The binder, a nanobody, covers a patch of Cu-Zn superoxide dismutase where exposed strands meet several surface loops, mixing nonpolar side chains with polar groups and open backbone. Every structure here is computed, and every change in binding is a prediction rather than a measurement.

The target sequence is: MKCKIIAAIAMLTAASCGYAAEQEVPMNLVSADGKEVSIGKITIQETPYGLLFTPALHSLSEGIHGFHVHEKGNCAPALKDGKPVAALSAGGHFDPKNTGKHLGPWSPDGHLGDLPALFVTHDGKANYPVLAPRLNSLKEIKGRSLMLHAGGDNHHDHPEPLGGGGARMACGIIQ

The starting binder is: QVQLVESGGGLVQPGRSLRLSCAASGYTFGHAYQAWYRQAPGKQRELVASILNEKDIDYADSVKGRFTISRDNGKNTVYLQMNSLKPEDTAVYYCNVNFDVYWGQGTQVTVSS

Structure prediction before any mutation:
Amino acid sequence: MKCKIIAAIAMLTAASCGYAAEQEVPMNLVSADGKEVSIGKITIQETPYGLLFTPALHSLSEGIHGFHVHEKGNCAPALKDGKPVAALSAGGHFDPKNTGKHLGPWSPDGHLGDLPALFVTHDGKANYPVLAPRLNSLKEIKGRSLMLHAGGDNHHDHPEPLGGGGARMACGIIQ
Amino acid sequence: QVQLVESGGGLVQPGRSLRLSCAASGYTFGHAYQAWYRQAPGKQRELVASILNEKDIDYADSVKGRFTISRDNGKNTVYLQMNSLKPEDTAVYYCNVNFDVYWGQGTQVTVSS
């Protein structure tokens, strides 16, 4: 009697668990003094076409914001020239092949962590998903970080380095 | 080029009121994080008031009930209404947008007889 009930529950749970790897990444505004404020999350899903990033964020400025996987899973500030810089502990854009180039999400010759930019609507929210076609598994980015920048991203190192994203505005750790 | 310009500071007697304004150019604040900080001589900069979305407004304990933060997105402006001013409120007041990204140059508020 107890075994039949347990088996039925186990079969239902197994059937509902099987199809797509998914992970939620809590996102925080970051500062040079190490304070953080939660602004929502980004959900990452494996798809046949790459990793799909679905934001549910608020309290952002309207427009296009640079969006990248950063090398280290650490959103803490660090010193640059003796001054604290927000989220500098995250390191640079994830670049496992040491390309040294910011060439956007489609080029095989640039940072692997370079993602399509996120769009923030007039109400300060980001909800529109983007697909990173060169990332295929959550395992590739586990233990890294997601970074949203104050500026945009033109997918080149000109006229500004790293697509012109500038300051690190929000960060979350991909556990 | 993003610029934040504070105005409305000055010298006032204790118990009086001031209204600070922060206007942006080259950038639209919209619904981004907006705050006022202050720094007295020889002290660290401290949060005075912040807006995170429409409903998450925070105040330093020392100003609760006396200060009110507000914004007018149509004018791209954030305000600090400062009532019942005390000598302890003397500081340079800084406008802040996008948490740690954009800062104004500051406006002096002096509360003295």

Residues are numbered sequentially along each chain, not by an antibody scheme. Replacements are always in the binder, and each candidate is built on the running best, initially the starting design.

The first candidate is F99→I, in CDR3, where the phenylalanine lies across target L29, V30, S31, K35, E36 and V37. After this replacement, the binder is predicted to hold the target more loosely than the running best does. Isoleucine reaches only L29, V30 and S31, and binder Y27 loses its hydrogen bond to target S61, although binder Y33 gains contact with target V37. Branching close to the backbone probably leaves isoleucine ill-shaped to span the patch.

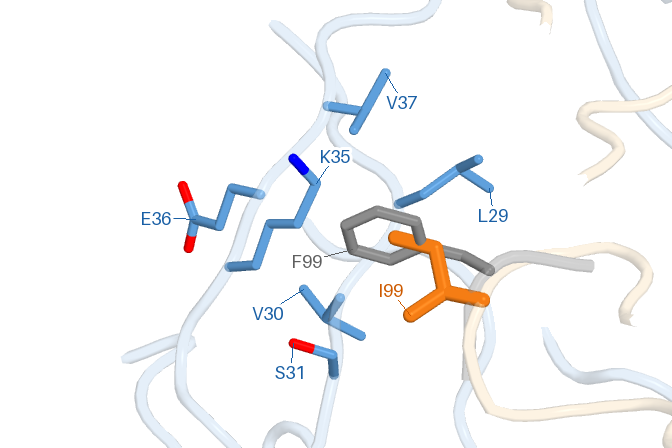
F99→I beside target L29–S31 and K35–V37, with the old side chain gray, the new one orange and target residues blue. Here and below, any dashes link polar atoms that lie close in one sampled model; a bond that most other predictions lack is treated as absent in the text.

A32→L enlarges a CDR1 residue that rests against target S61. The variant is predicted to bind the target worse. Leucine adds contact with target L60, but binder Y33 and N53 both lose their backbone hydrogen bonds with target S59, and Y33 leaves target L29. The extra bulk may push the neighboring backbones apart.

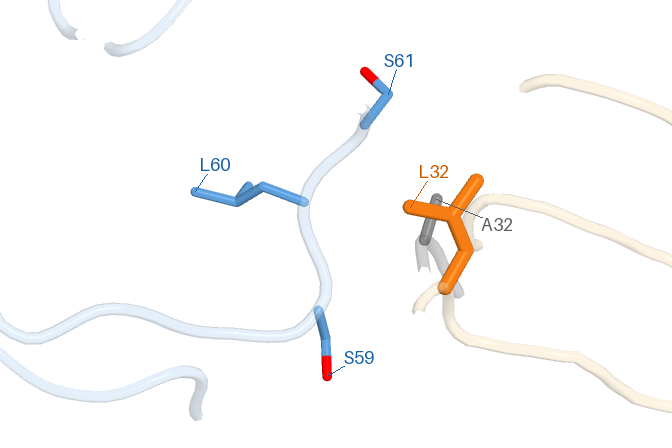
A32→L beside target S59, L60 and S61.

The next candidate pairs F99→Y, on the strand patch, with Y102→W, at a CDR3 position that only grazes target A150. It seems from the prediction that this variant binds far less strongly than the running best. No reliable bound arrangement emerges. A hydroxyl may be unwelcome at position 99, but the two replacements cannot be separated.

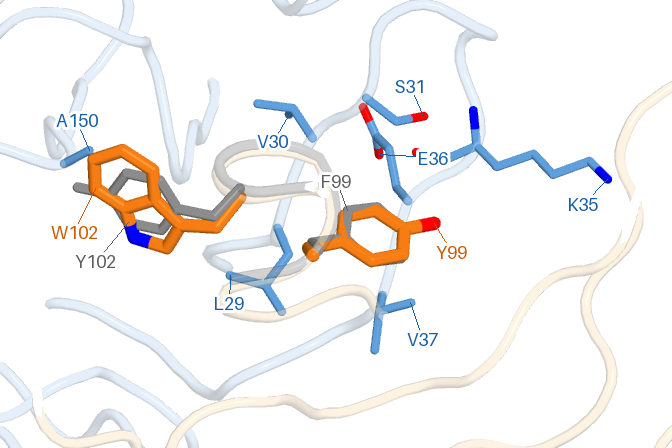
F99→Y and Y102→W with target L29–S31, K35–V37 and A150.

F99→H alone changes the ring that covers target L29–S31 and K35–V37. Against the running best, it is predicted to make a far poorer binder. The model cannot place the nanobody with confidence. Since histidine is flat but polar, a ring as such appears insufficient, and nonpolar character probably matters.

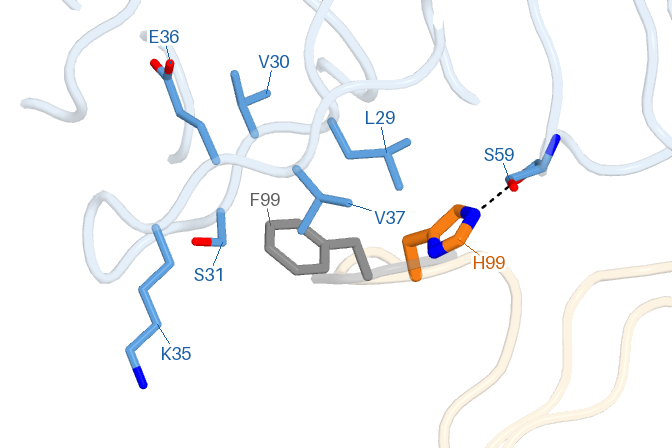
F99→H with target L29–S31, K35–V37 and S59.

F99→G removes the same side chain, while Y102→F removes a hydroxyl from the residue skimming target A150. In the modelled complex, this variant binds far less favorably than the running best. Its position on the target is again uncertain. Leaving the strand patch uncovered is a plausible cause, though the second replacement may contribute.

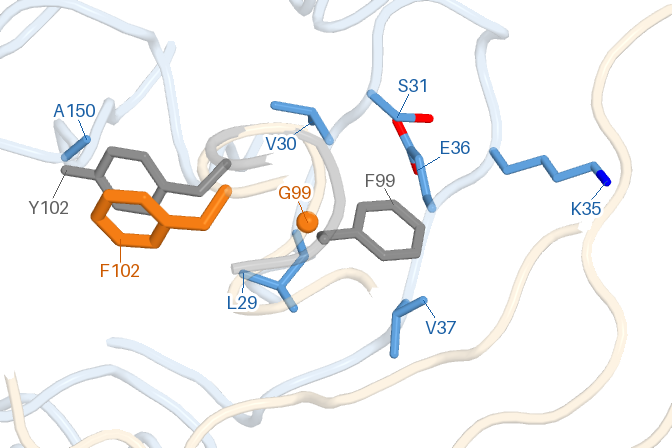
F99→G and Y102→F with target L29–S31, K35–V37 and A150.

N98→L replaces a CDR3 asparagine that hydrogen-bonds to target S61 and touches M169. The predicted result is an improvement on the running best. Leucine gives up the hydrogen bond but lies against both L60 and M169, and binder L52 gains contact with target H58. Burying a nonpolar side chain between these hydrophobic neighbors likely outweighs the lost bond. N98→L is carried forward.

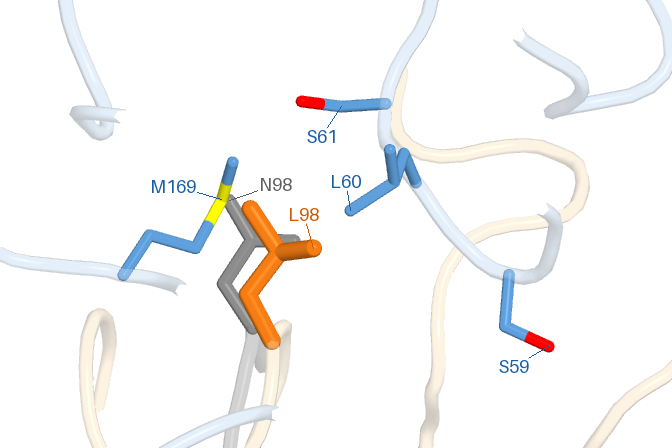
N98→L among target S59, L60, S61 and M169.

F29→L in CDR1 comes together with Y102→W; the old residues make only glancing contact with target S61 and A150, respectively. After these replacements, the binder is expected to hold on more loosely than the running best does. Neither new side chain touches the target consistently. Such marginal contacts do not explain the loss, which could belong to either replacement.

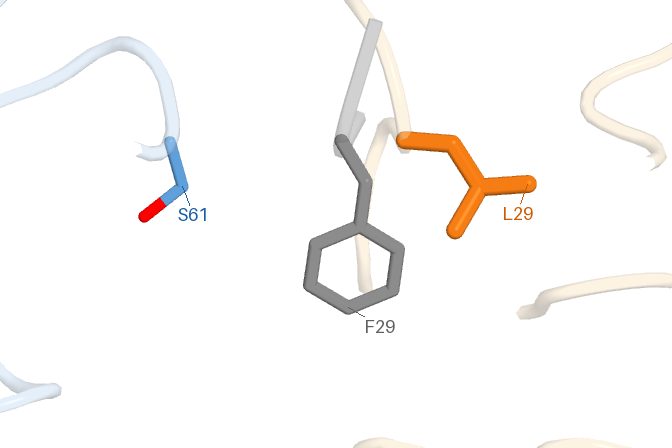
The binder's F29→L near target S61.

L52→F alters a CDR2 leucine that sits against target V37 and H58. The variant is predicted to bind much worse. No dependable complex is obtained, so the new contacts are unknown; the rigid ring may be too large for the space between strand and loop.

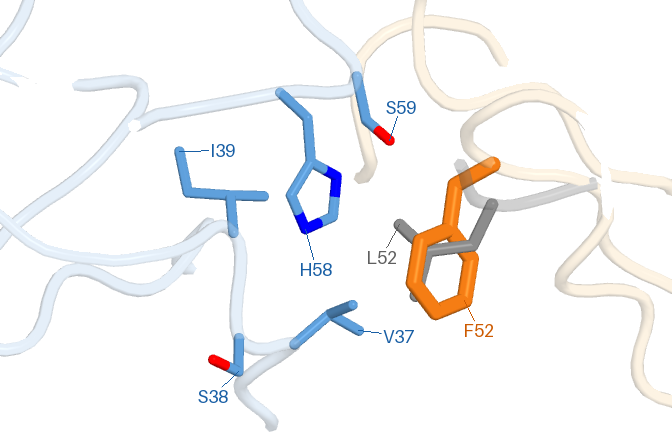
L52→F with target V37, S38, I39, H58 and S59.

L98→Y revisits the residue lying on target L60 and M169. In the prediction, this variant seems to bind less strongly than the running best. Tyrosine keeps both partners, reaches target L29 and hydrogen-bonds to the backbone of S61. Other contacts shift: binder H31, Y33 and L52 gain some, but binder A32 leaves target L60, and N53 loses both its contact with H58 and its backbone bond to S59. The larger ring perhaps earns its contacts by unseating its neighbors.

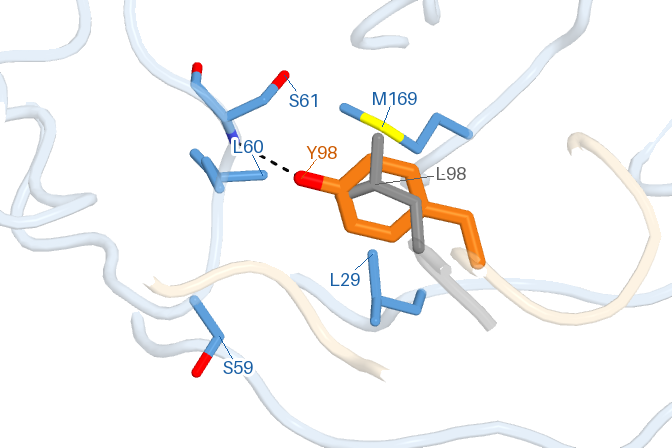
L98→Y with target L29, S59, L60, S61 and M169.

F99→L returns to the phenylalanine spanning target L29–S31 and K35–V37. Against the running best, it is predicted to make a better binder. Leucine retains all of these contacts except K35, and binder Y33 now touches target V37. Leucine branches farther from the backbone than isoleucine, so it may combine sufficient nonpolar reach with an easier fit than the ring. F99→L joins N98→L in the running best.

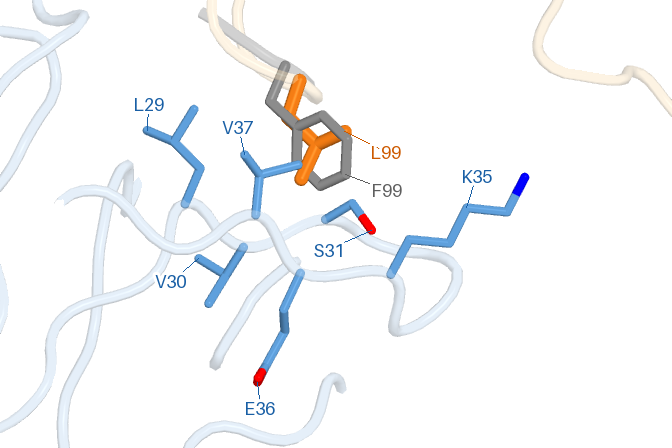
F99→L beside target L29–S31 and K35–V37.

Y33→V and L99→Y come next, together. The CDR1 tyrosine touches target L29 and V37 and forms a backbone-to-backbone hydrogen bond with S59, while the leucine covers the adjoining strand patch. As modelled, the variant binds far less favorably than the running best. It finds no trustworthy placement. Both replacements could disturb packing around L29 and V37, and neither can be singled out.

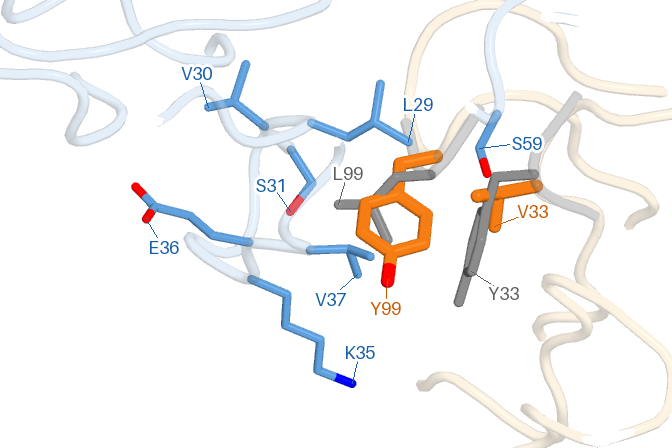
Y33→V and L99→Y with target L29–S31, K35–V37 and S59.

Y33→I changes only the tyrosine that touches target L29, V37 and S59. The computed outcome is a large regression from the running best. Isoleucine preserves the backbone bond and the V37 contact but no longer reaches L29. The backbone bond is therefore apparently not enough, and the ring's length and broad face probably matter.

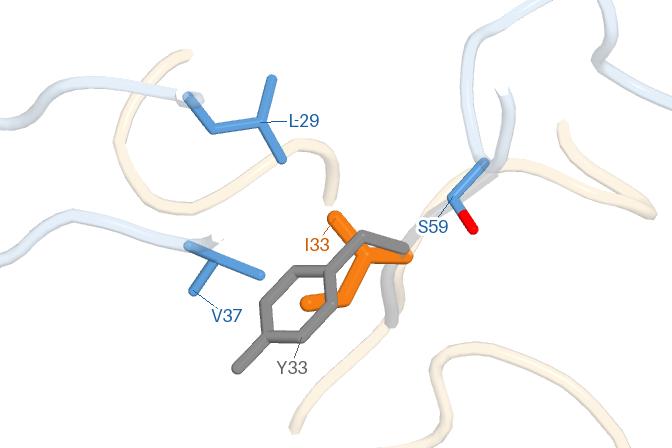
Y33→I with target L29, V37 and S59.

Y27→Q and H31→Y both fall in CDR1. The old tyrosine touches target S61 and hydrogen-bonds to the backbone of E62, and the histidine rests on target D123. After these replacements, the binder is predicted to hold the target more tightly than the running best does. Q27 hydrogen-bonds to S61, while Y31 covers H122 as well as D123. A flexible amide and a larger ring may each suit these polar loops, but the credit cannot be divided. Both are carried forward.

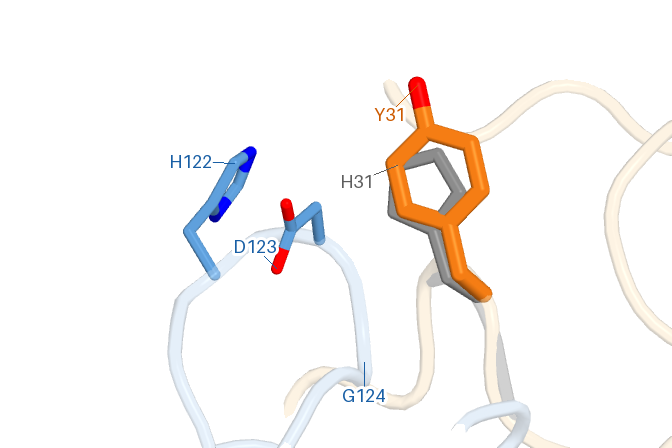
H31→Y beside target H122, D123 and G124.

T28→N replaces a CDR1 threonine that just brushes target E62. The variant is predicted to bind about as well as the running best. Asparagine hydrogen-bonds to target E62 and H122, while other contacts are traded, with the binder's N53 losing its hydrogen bond to target H58. Bonds at an exposed edge may gain little over those to water. The running best keeps its threonine.

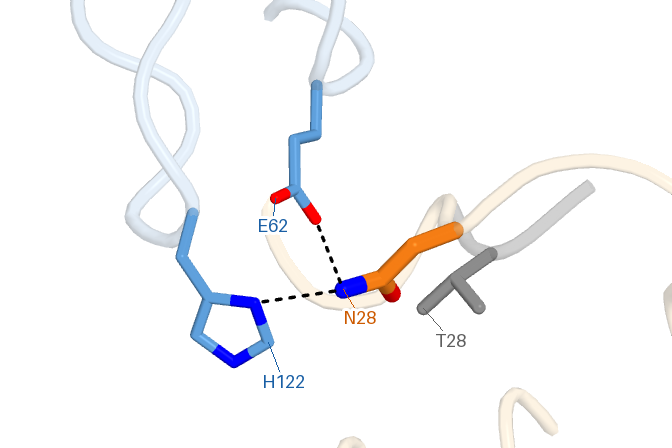
T28→N with target E62 and H122.

L99→D places a charge where leucine, in the current model, touches target L29–S31 and K35–V37. This variant is expected to bind less strongly than the running best. Aspartate keeps only L29, and binder N53 loses its hold on target H58. A short carboxylate probably covers the patch poorly and is costly to strip of water.

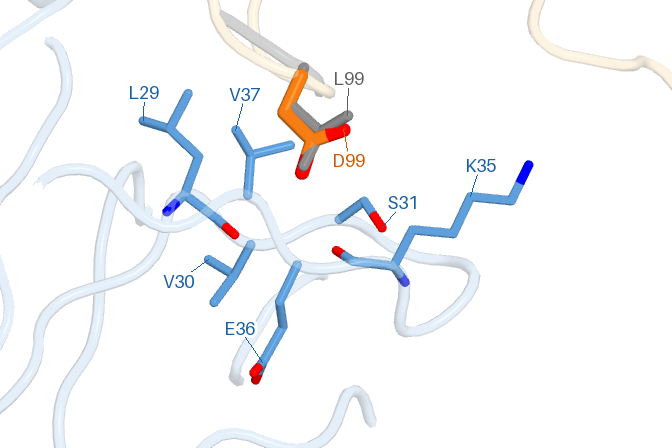
L99→D beside target L29–S31 and K35–V37.

D100→L replaces a CDR3 aspartate that touches target S31 and A32 and hydrogen-bonds to the backbone of that alanine. Against the running best, it is predicted to leave a far poorer binder. Leucine touches only S31. It cannot accept a hydrogen bond, which likely leaves the target's loop backbone without its partner.

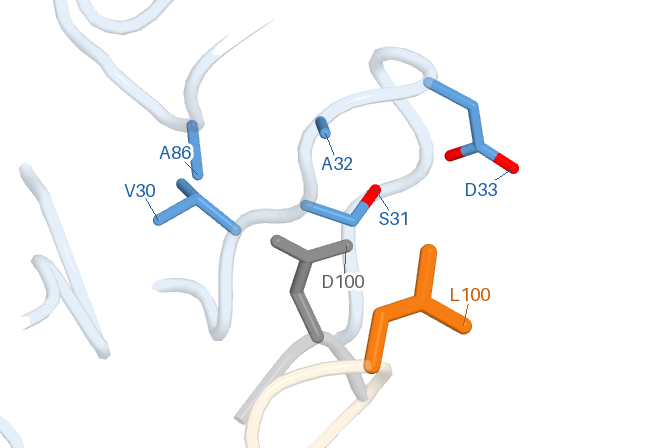
D100→L with target V30, S31, A32, D33 and A86.

The best design overall carries Y27→Q, H31→Y, N98→L and F99→L. It is predicted to bind far better than the starting design, with a confidently modelled interface.

Its sequence is: QVQLVESGGGLVQPGRSLRLSCAASGQTFGYAYQAWYRQAPGKQRELVASILNEKDIDYADSVKGRFTISRDNGKNTVYLQMNSLKPEDTAVYYCNVLLDVYWGQGTQVTVSS

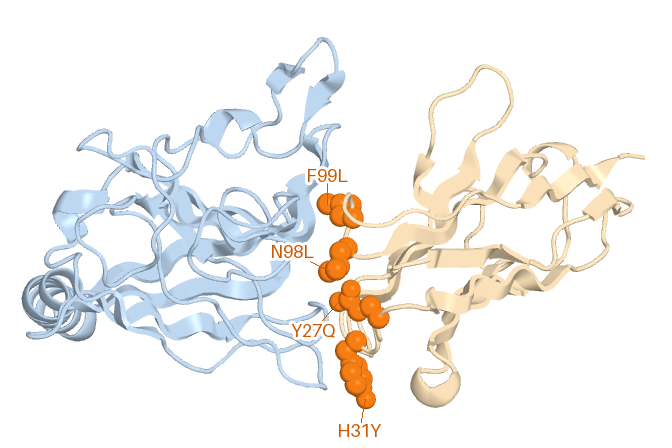
The final complex, with the target pale blue, the binder pale orange and side chains that differ from the start as orange spheres.

The predictions favor a nonpolar center with closely fitted side chains. Leucine is preferred at binder position 99, across the target's strand patch, and at 98, against target L60 and M169. Binder Y33 and L52 flank this center at target V37, with the tyrosine also reaching L29. Around it, the favored design keeps a small residue at binder position 32, backbone hydrogen bonds from Y33 and N53 to target S59, and an acceptor at 100 for the backbone of target A32. Binder Q27 and Y31 are favored as a pair on the polar loops.

The predictions disfavor polar, charged or β-branched side chains at 99, a shorter aliphatic one at 33, extra bulk at 32, 52 or 98, and leucine in place of D100. On this surface, added contacts alone do not assure better predicted binding, particularly when they come at the expense of existing ones.